# Swaps in a minibinder against a DUF1573 protein

The target is a DUF1573 domain-containing protein from a Chitinophagaceae bacterium.

Target sequence: MQWLDSVVNFGTINFGEKVEIKYKFKNIGDFPLVLTNVVPGCGCTVTDFTSAPIAPKEEGYITATFDSNRSHGGVVRKSIYCQTNTKFKQKHELVFTGEVRDCNSCDY

Starting binder sequence: SREDARIERRYTRIFAAMAALLDERYGLRSPEGRRRFLERFEENLRLLAAQFKSPRRRALLRRIHDRAVARRLAR

Predicted starting complex, target first:
Amino acid sequence: MQWLDSVVNFGTINFGEKVEIKYKFKNIGDFPLVLTNVVPGCGCTVTDFTSAPIAPKEEGYITATFDSNRSHGGVVRKSIYCQTNTKFKQKHELVFTGEVRDCNSCDY
Amino acid sequence: SREDARIERRYTRIFAAMAALLDERYGLRSPEGRRRFLERFEENLRLLAAQFKSPRRRALLRRIHDRAVARRLAR
Repeated sequence: MQWLDSVVNFGTINFGEKVEIKYKFKNIGDFPLVLTNVVPGCGCTVTDFTSAPIAPKEEGYITATFDSNRSHGGVVRKSIYCQTNTKFKQKHELVFTGEVRDCNSCDY
Repeated sequence: SREDARIERRYTRIFAAMAALLDERYGLRSPEGRRRFLERFEENLRLLAAQFKSPRRRALLRRIHDRAVARRLAR
């Protein structure tokens, strides 16, 4: 298993906005790969992921939708945890970072 | 329990899809392909079952595995 990106910066958004973060990975092994558990570190984030086994040399994804209305303003660093059926390492941490501007500074 | 039912539904789909991929790779029509399929599918069970501490849930995964094997061999 190889992550194409395991840390993603979503940039800057206004408070109340949502942002989609996508993590892509490749099955570089010789055995079908399964994401067995994907858990966001906070209730501010909803996740979706490739639910079917991923054949060798194929790619999968985890998508996180961060809702800034359910978080705080300012600098954000949040984690997503997942488990796989991989022999060497079964637990993985993904990170997204960025900034949420306060509503007083928003154009809308 | 509701949690056990959710695990059963999810892992039934996973094991069925895994069996399909392994069948495509090894082929169940030959004795050698069947042996390789069974070996690798059992390895999948061990890796996934290890993520559960409950003997009851590990046994549930074994049952799901065995059903998927039986279904594939009957094809």

No experiment underlies the structures or binding outcomes here; all are computed predictions.

## Round 1: p.Arg25Lys

Binder Arg25, in helix 1, only grazes target Asp30 and Pro56. What does lysine do here?

Prediction: The swap is neutral, and the starting design remains the incumbent, or best so far. Lys25 forms a salt bridge and a backbone hydrogen bond with Asp30, but these may be too exposed to water to matter.

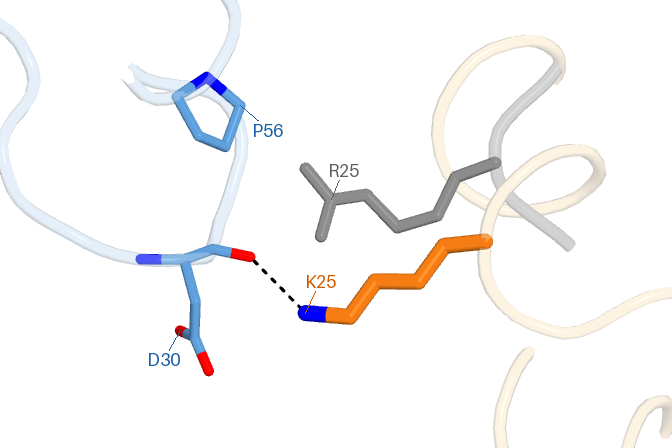
p.Arg25Lys near target Asp30 and Pro56, with the old side chain gray, the new one orange and target residues blue. Dashes in these pictures mark polar contacts in a single prediction; the text follows the consensus of the predictions, so the two can differ.

## Round 2: p.Leu47Tyr

Binder Leu47, in helix 2, rests against target Asn85. How does a larger, aromatic residue fare?

Prediction: It ties, so leucine stays. Tyr47 touches both Asn85 and target Lys87, suggesting room for a ring but little reward for one.

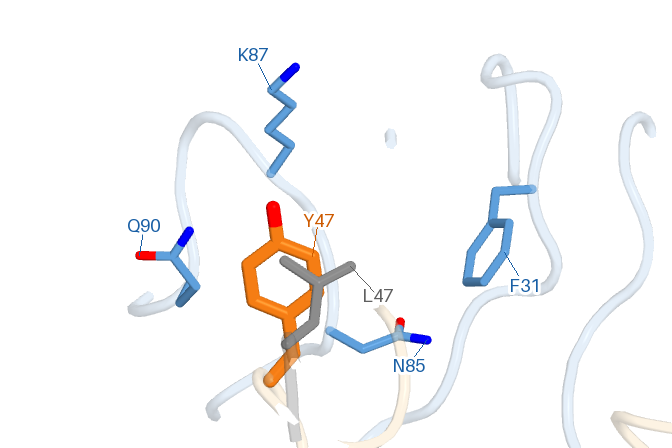
p.Leu47Tyr with target Phe31, Asn85, Lys87 and Gln90.

## Round 3: p.Ala17Leu and p.Arg25His

In helix 1, binder Ala17 touches target Pro53, while Arg25 skims target Asp30 and Pro56. What follows from changing both?

Prediction: Nothing shifts overall, and neither swap is kept. Leu17 adds target Ala52, but binder Leu21 loses Pro53 and His25 has no lasting contact. Gains and losses may cancel.

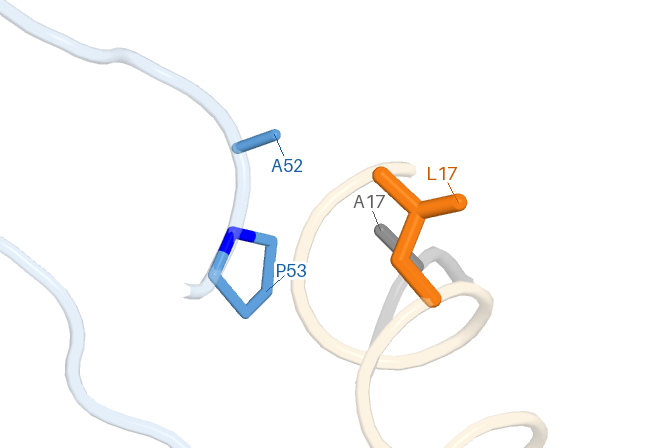
p.Ala17Leu beside target Ala52 and Pro53.

## Round 4: p.Leu22Ser and p.Leu48Lys

Binder Leu22 (helix 1) meets target Pro32, and Leu48 (helix 2) meets target Asn85. What if both turn polar?

Prediction: The pair comes out far behind and is dropped. The binder can no longer be placed reliably. Losing two leucines could weaken the interface or the fold, and neither swap can be singled out.

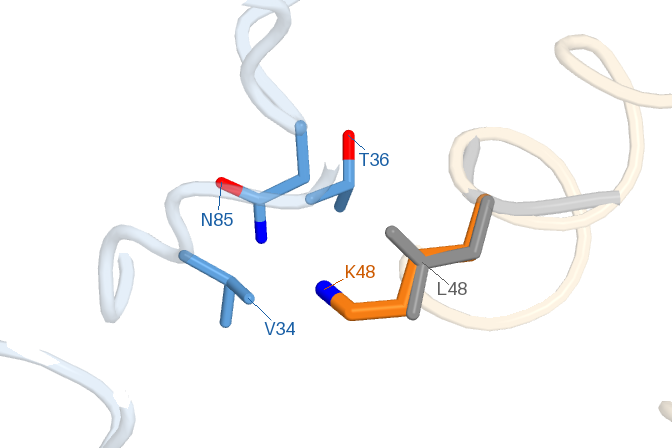
p.Leu48Lys laid onto the earlier design's pose, with target Val34, Thr36 and Asn85.

## Round 5: p.Arg25Gln

Does uncharged glutamine differ from binder Arg25, with its faint contact to target Asp30 and Pro56?

Prediction: The result is level, and arginine stays. Gln25 hydrogen-bonds to the Asp30 backbone, and binder Leu21 reaches target Ala55. Position 25 seems indifferent to charge.

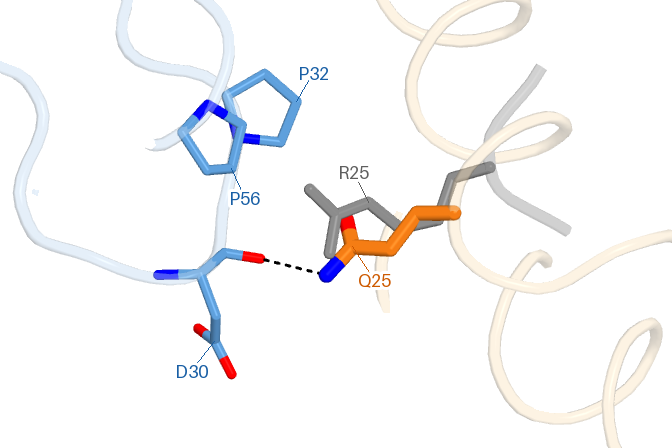
p.Arg25Gln with target Asp30, Pro32 and Pro56.

## Round 6: p.Ile14Gln

Binder Ile14, in helix 1, lies against target Val34. How does an amide compare?

Prediction: The effect is negative, so isoleucine stays. The variant's position on the target becomes uncertain. Valine's side chain offers an amide no hydrogen bond, so this spot probably needs a nonpolar partner.

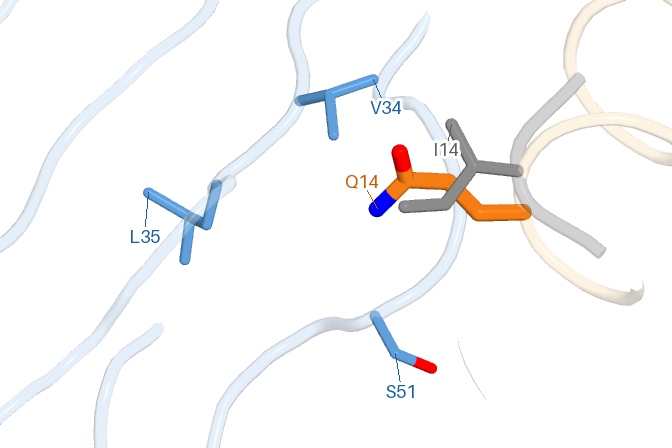
p.Ile14Gln with target Val34, Leu35 and Ser51.

## Round 7: p.Leu47Ser

What happens when binder Leu47, which contacts target Asn85, shrinks to serine?

Prediction: The variant draws even and is not kept. Ser47 hydrogen-bonds to target Gln90 and the Asn85 backbone, while binder Leu21 picks up target Ala55. Polar bonds may offset the lost packing at this tolerant position.

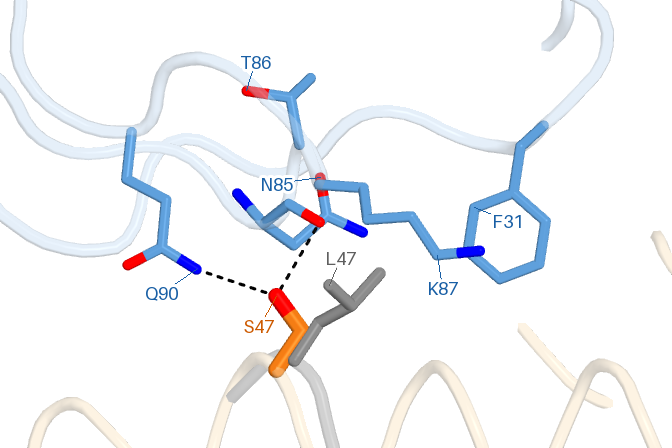
p.Leu47Ser among target Phe31, Asn85, Thr86, Lys87 and Gln90.

## Round 8: p.Leu21Ala

Binder Leu21, in helix 1, covers target Pro32 and Pro53. What does trimming it to alanine do?

Prediction: There is no appreciable change, and the incumbent stands. Ala21 still touches both prolines, though binder Arg10 loses its bond to the target Leu35 backbone. Leucine's extra bulk apparently adds little.

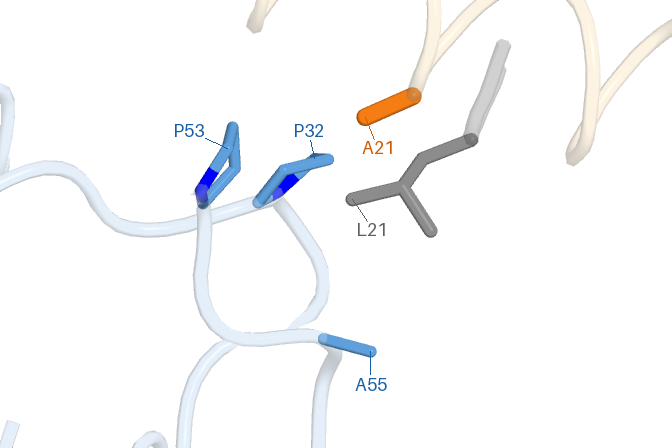
p.Leu21Ala with target Pro32, Pro53 and Ala55.

## Round 9: p.Leu21Met and p.Leu22Phe

Binder Leu21 and Leu22 both touch target Pro32, and Leu21 also meets Pro53. How do methionine and phenylalanine compare?

Prediction: The pair comes out ahead and becomes the incumbent. Met21 extends to target Ala55, and Phe22 to target Phe31. Binder Leu47 also gains Phe31, and Arg25 forms a salt bridge with target Asp30. Fuller coverage of this nonpolar patch likely helps, though the credit cannot be divided.

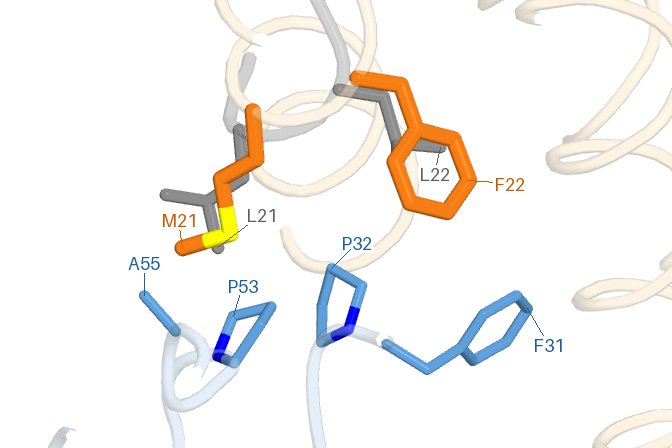
p.Leu21Met and p.Leu22Phe with target Phe31, Pro32, Pro53 and Ala55.

## Round 10: p.Arg10Lys and p.Glu43His

Binder Arg10 (helix 1) hydrogen-bonds to the backbone of target Leu35 and Thr36, and Glu43 (helix 2) leans on target Phe31. What do lysine and histidine bring?

Prediction: Together they are computed to be unfavorable, and both are discarded. Lys10 keeps only the Thr36 bond, while His43 still meets Phe31. Binder Arg25 loses its bonds to target Asp30, and Leu47 trades Phe31 for a bond to target Gln90. Lysine may span backbone groups less well than arginine, but either swap could be responsible.

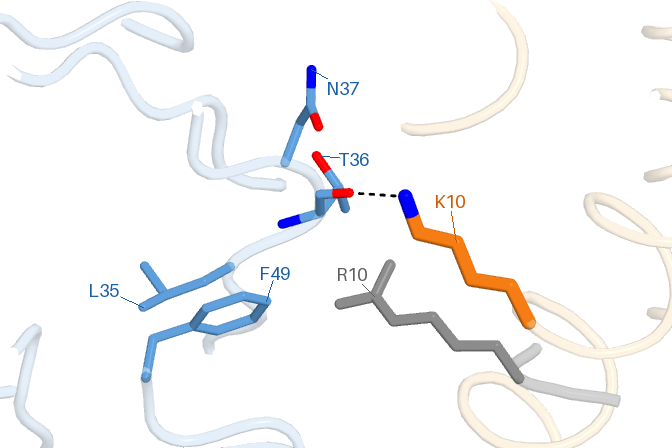
p.Arg10Lys with target Leu35, Thr36, Asn37 and Phe49.

## Round 11: p.Gln51Asn

Binder Gln51, in helix 2, hydrogen-bonds to target Thr36 and the Thr84 backbone. What if its amide sits one carbon closer to the helix?

Prediction: The effect is positive, and Asn51 is carried forward. It keeps those bonds and adds target Gln83, although binder Arg10 loses its Thr36 bond and Arg25 its salt bridge. The shorter, less flexible side chain probably fits these polar strand residues better.

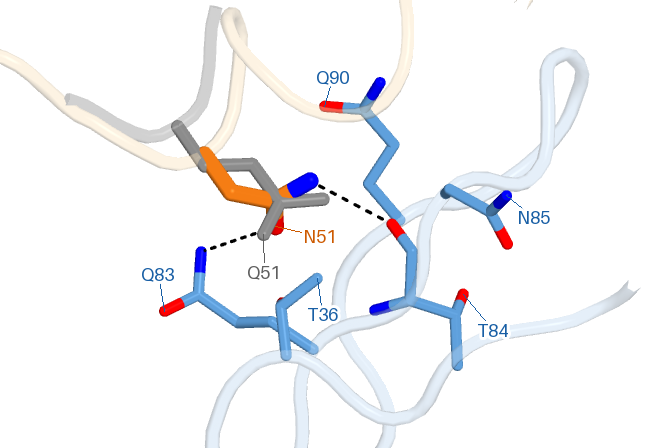
p.Gln51Asn among target Thr36, Gln83, Thr84, Asn85 and Gln90.

## Round 12: p.Ile7Phe and p.Ala50Arg

Binder Ile7 (helix 1) makes no regular target contact, and Ala50 (helix 2) just brushes target Gln90. What comes of enlarging both?

Prediction: This design moves ahead, and both swaps join the incumbent. Phe7 stays off the target, while Arg50 hydrogen-bonds to Gln90 and the backbone of target Thr86 and Lys87. Binder Asn51 shifts its Gln83 bond to Gln90, Phe52 meets target Thr36, and Arg40 loses its salt bridge to target Asp30. Arginine's reach into the loop is a plausible cause, but it is not tested alone.

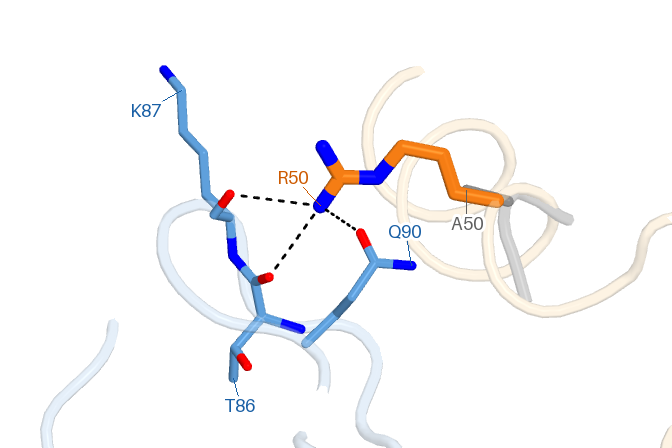
p.Ala50Arg with target Thr86, Lys87 and Gln90.

## Round 13: p.Glu43Ile

Binder Glu43 places an acidic side chain against target Phe31. How does isoleucine fare there?

Prediction: The swap is computed to be favorable and is kept. Ile43 touches the same ring, while binder Asn44 loses a bond to target Asn85 and Asn51 loses contact with target Gln83. With no new partner, the gain may come from a well-shaped hydrocarbon replacing a charge beside the ring.

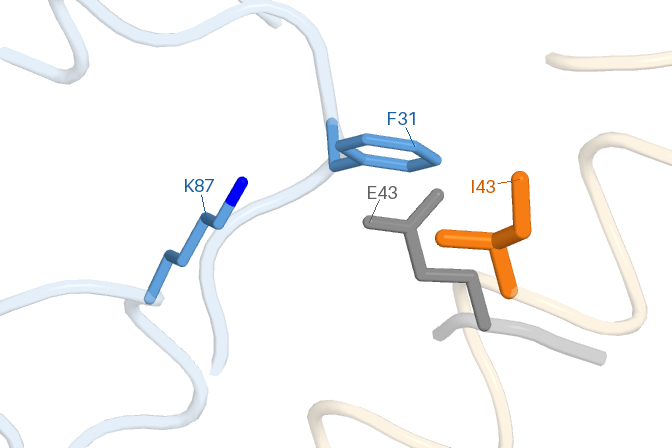
p.Glu43Ile with target Phe31 and Lys87.

## Round 14: p.Ile43Thr

Binder Ile43 sits against target Phe31. What about threonine, which branches at the same carbon?

Prediction: Threonine falls behind, so Ile43 stays. Thr43 still touches Phe31, but being smaller and more polar, it probably covers the ring less well.

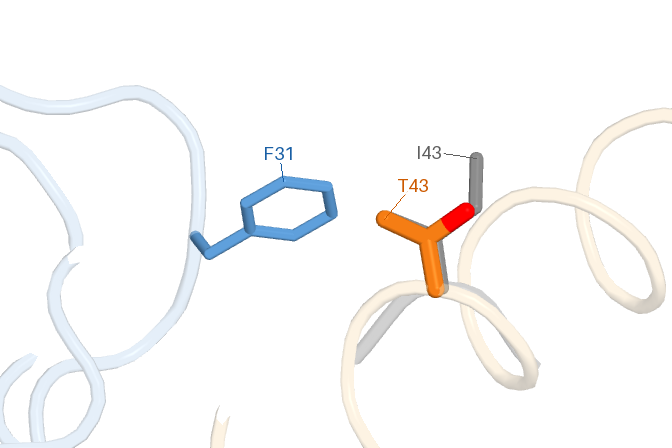
p.Ile43Thr beside target Phe31.

## Round 15: p.Arg40Tyr and p.Arg50His

In helix 2, binder Arg40 lies along target Phe31, while Arg50 touches target Gln90 and bonds to the Thr86 and Lys87 backbone. What if rings replace both?

Prediction: The effect is strongly negative, and the incumbent holds. Tyr40 keeps Phe31 and His50 keeps Gln90, but the backbone bonds vanish, as does binder Asn51's bond to Gln90. Histidine may be too short to reach the backbone, though tyrosine could share the blame.

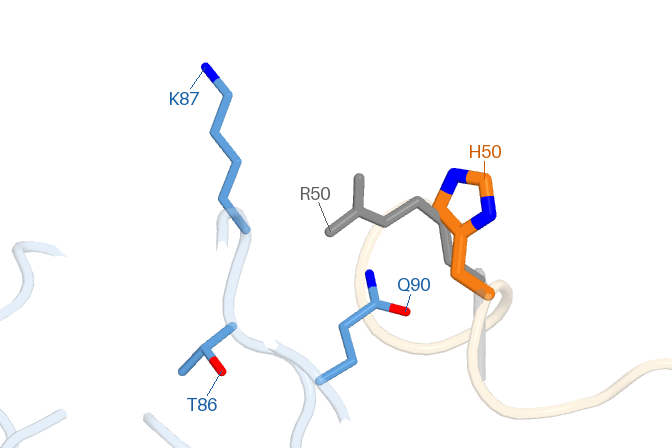
p.Arg50His with target Thr86, Lys87 and Gln90.

## Round 16: p.Ile43Leu

Does it matter if binder Ile43, against target Phe31, becomes its isomer leucine?

Prediction: Leucine is computed to be unfavorable and is dropped. It still meets Phe31, but contacts shift: binder Asn44 and Leu47 gain target Asn85, Met21 loses target Ala55, and Asn51 leans on target Gln83 instead of Thr36. Shape, as well as hydrophobicity, seems to count.

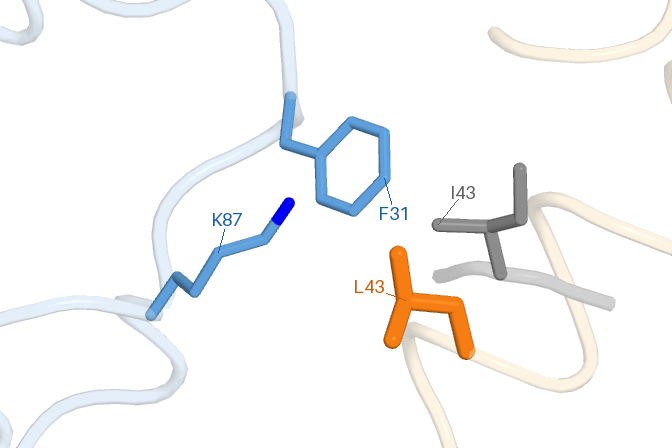
p.Ile43Leu with target Phe31 and Lys87.

## Round 17: p.Arg40Ala

Binder Arg40 flanks target Phe31. What happens when it is cut back to alanine?

Prediction: The variant comes out behind, so arginine remains. Ala40 hardly reaches the ring, and binder Leu47 leaves it for target Asn85, to which Asn44 also bonds. Arg40 had already lost its salt bridge, so its value probably lies in covering Phe31.

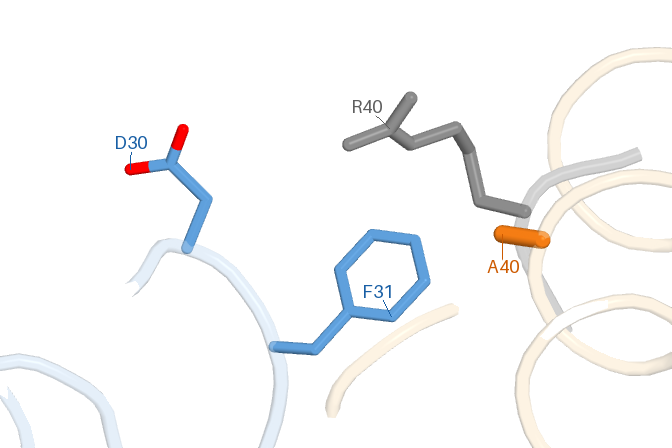
p.Arg40Ala with target Asp30 and Phe31.

## Round 18: p.Asn44Trp and p.Arg50Tyr

Binder Asn44, in helix 2, touches target Phe31, and Arg50 engages target Thr86, Lys87 and Gln90. How do two large aromatics do?

Prediction: They land far behind, and neither is kept. Trp44 spreads over Phe31, Pro32 and Val34 of the target and bonds to the Pro32 backbone, but Tyr50 merely skims Gln90. Binder Arg10 and Arg25 lose backbone bonds to the target, and Leu48 loses Val34. Crowding by tryptophan, the loss of Arg50, or both could explain it.

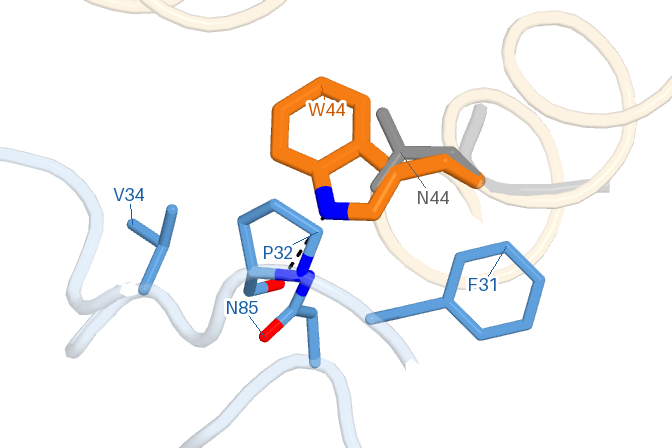
p.Asn44Trp with target Phe31, Pro32, Val34 and Asn85.

## Round 19: p.Phe22Ile and p.Asn51Asp

Binder Phe22 covers target Phe31 and Pro32, while Asn51 bonds to target Thr36, Gln90 and the Thr84 backbone. What do isoleucine and aspartate change?

Prediction: The pair is computed to be highly unfavorable and is set aside. Ile22 keeps both partners, but binder Ile43 and Leu47 slip off Phe31, even as Arg40 regains its salt bridge. Asp51 loses the Thr84 bond, plausibly because a carboxylate cannot donate hydrogen bonds. The two effects cannot be separated.

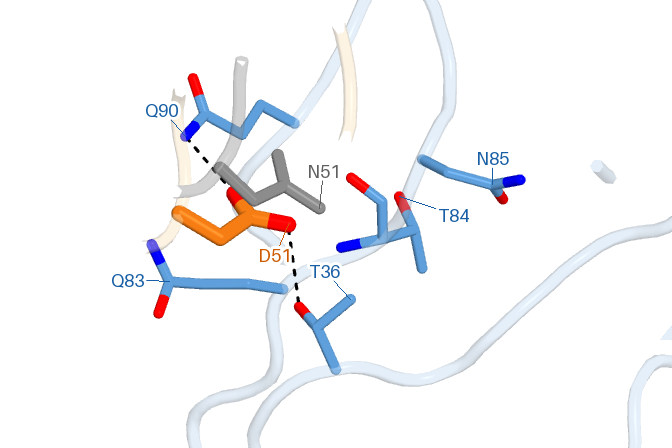
p.Asn51Asp among target Thr36, Gln83, Thr84, Asn85 and Gln90.

## The final design

The round 13 design is the best overall, far ahead of the start in the prediction and with a confidently modelled interface. It carries p.Ile7Phe, p.Leu21Met, p.Leu22Phe, p.Glu43Ile, p.Ala50Arg and p.Gln51Asn.

Final sequence: SREDARFERRYTRIFAAMAAMFDERYGLRSPEGRRRFLERFEINLRLLARNFKSPRRRALLRRIHDRAVARRLAR

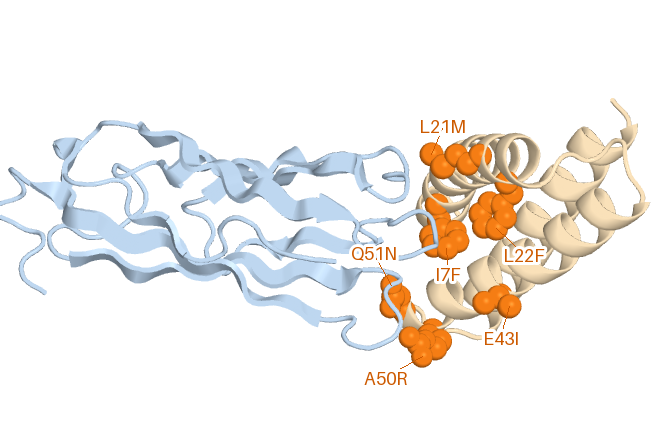
The whole final complex, with the target pale blue, the binder pale orange and side chains that differ from the start as orange spheres.

## What this target wants from a binder

The predictions favor nonpolar cover for target Phe31, Pro32, Val34 and Pro53. Binder Ile14, Ala17, Met18, Met21, Phe22, Ile43 and Leu48 supply it, with Arg40, Asn44 and Leu47 also around Phe31. Single swaps support a nonpolar residue at 14, a long side chain at 40, and isoleucine over glutamate, threonine or leucine at 43.

Along the target's polar residues and backbone, they favor well-placed hydrogen-bond donors. Binder Asn51 serves target Thr36, Thr84 and Gln90. Arg10 bonds to the target backbone at Leu35 and Thr36, and Arg50 at Thr86 and Lys87, though both arginines are tested only in paired swaps.

Binder positions 25 and 47 tolerate the alternatives tried, and salt bridges to target Asp30 do not track predicted gains. The predictions argue against glutamine at binder 14 and alanine at 40. With less certainty, since the swaps come in pairs, they also disfavor polar residues at 22 and 48, rings at 50 and an acid at 51.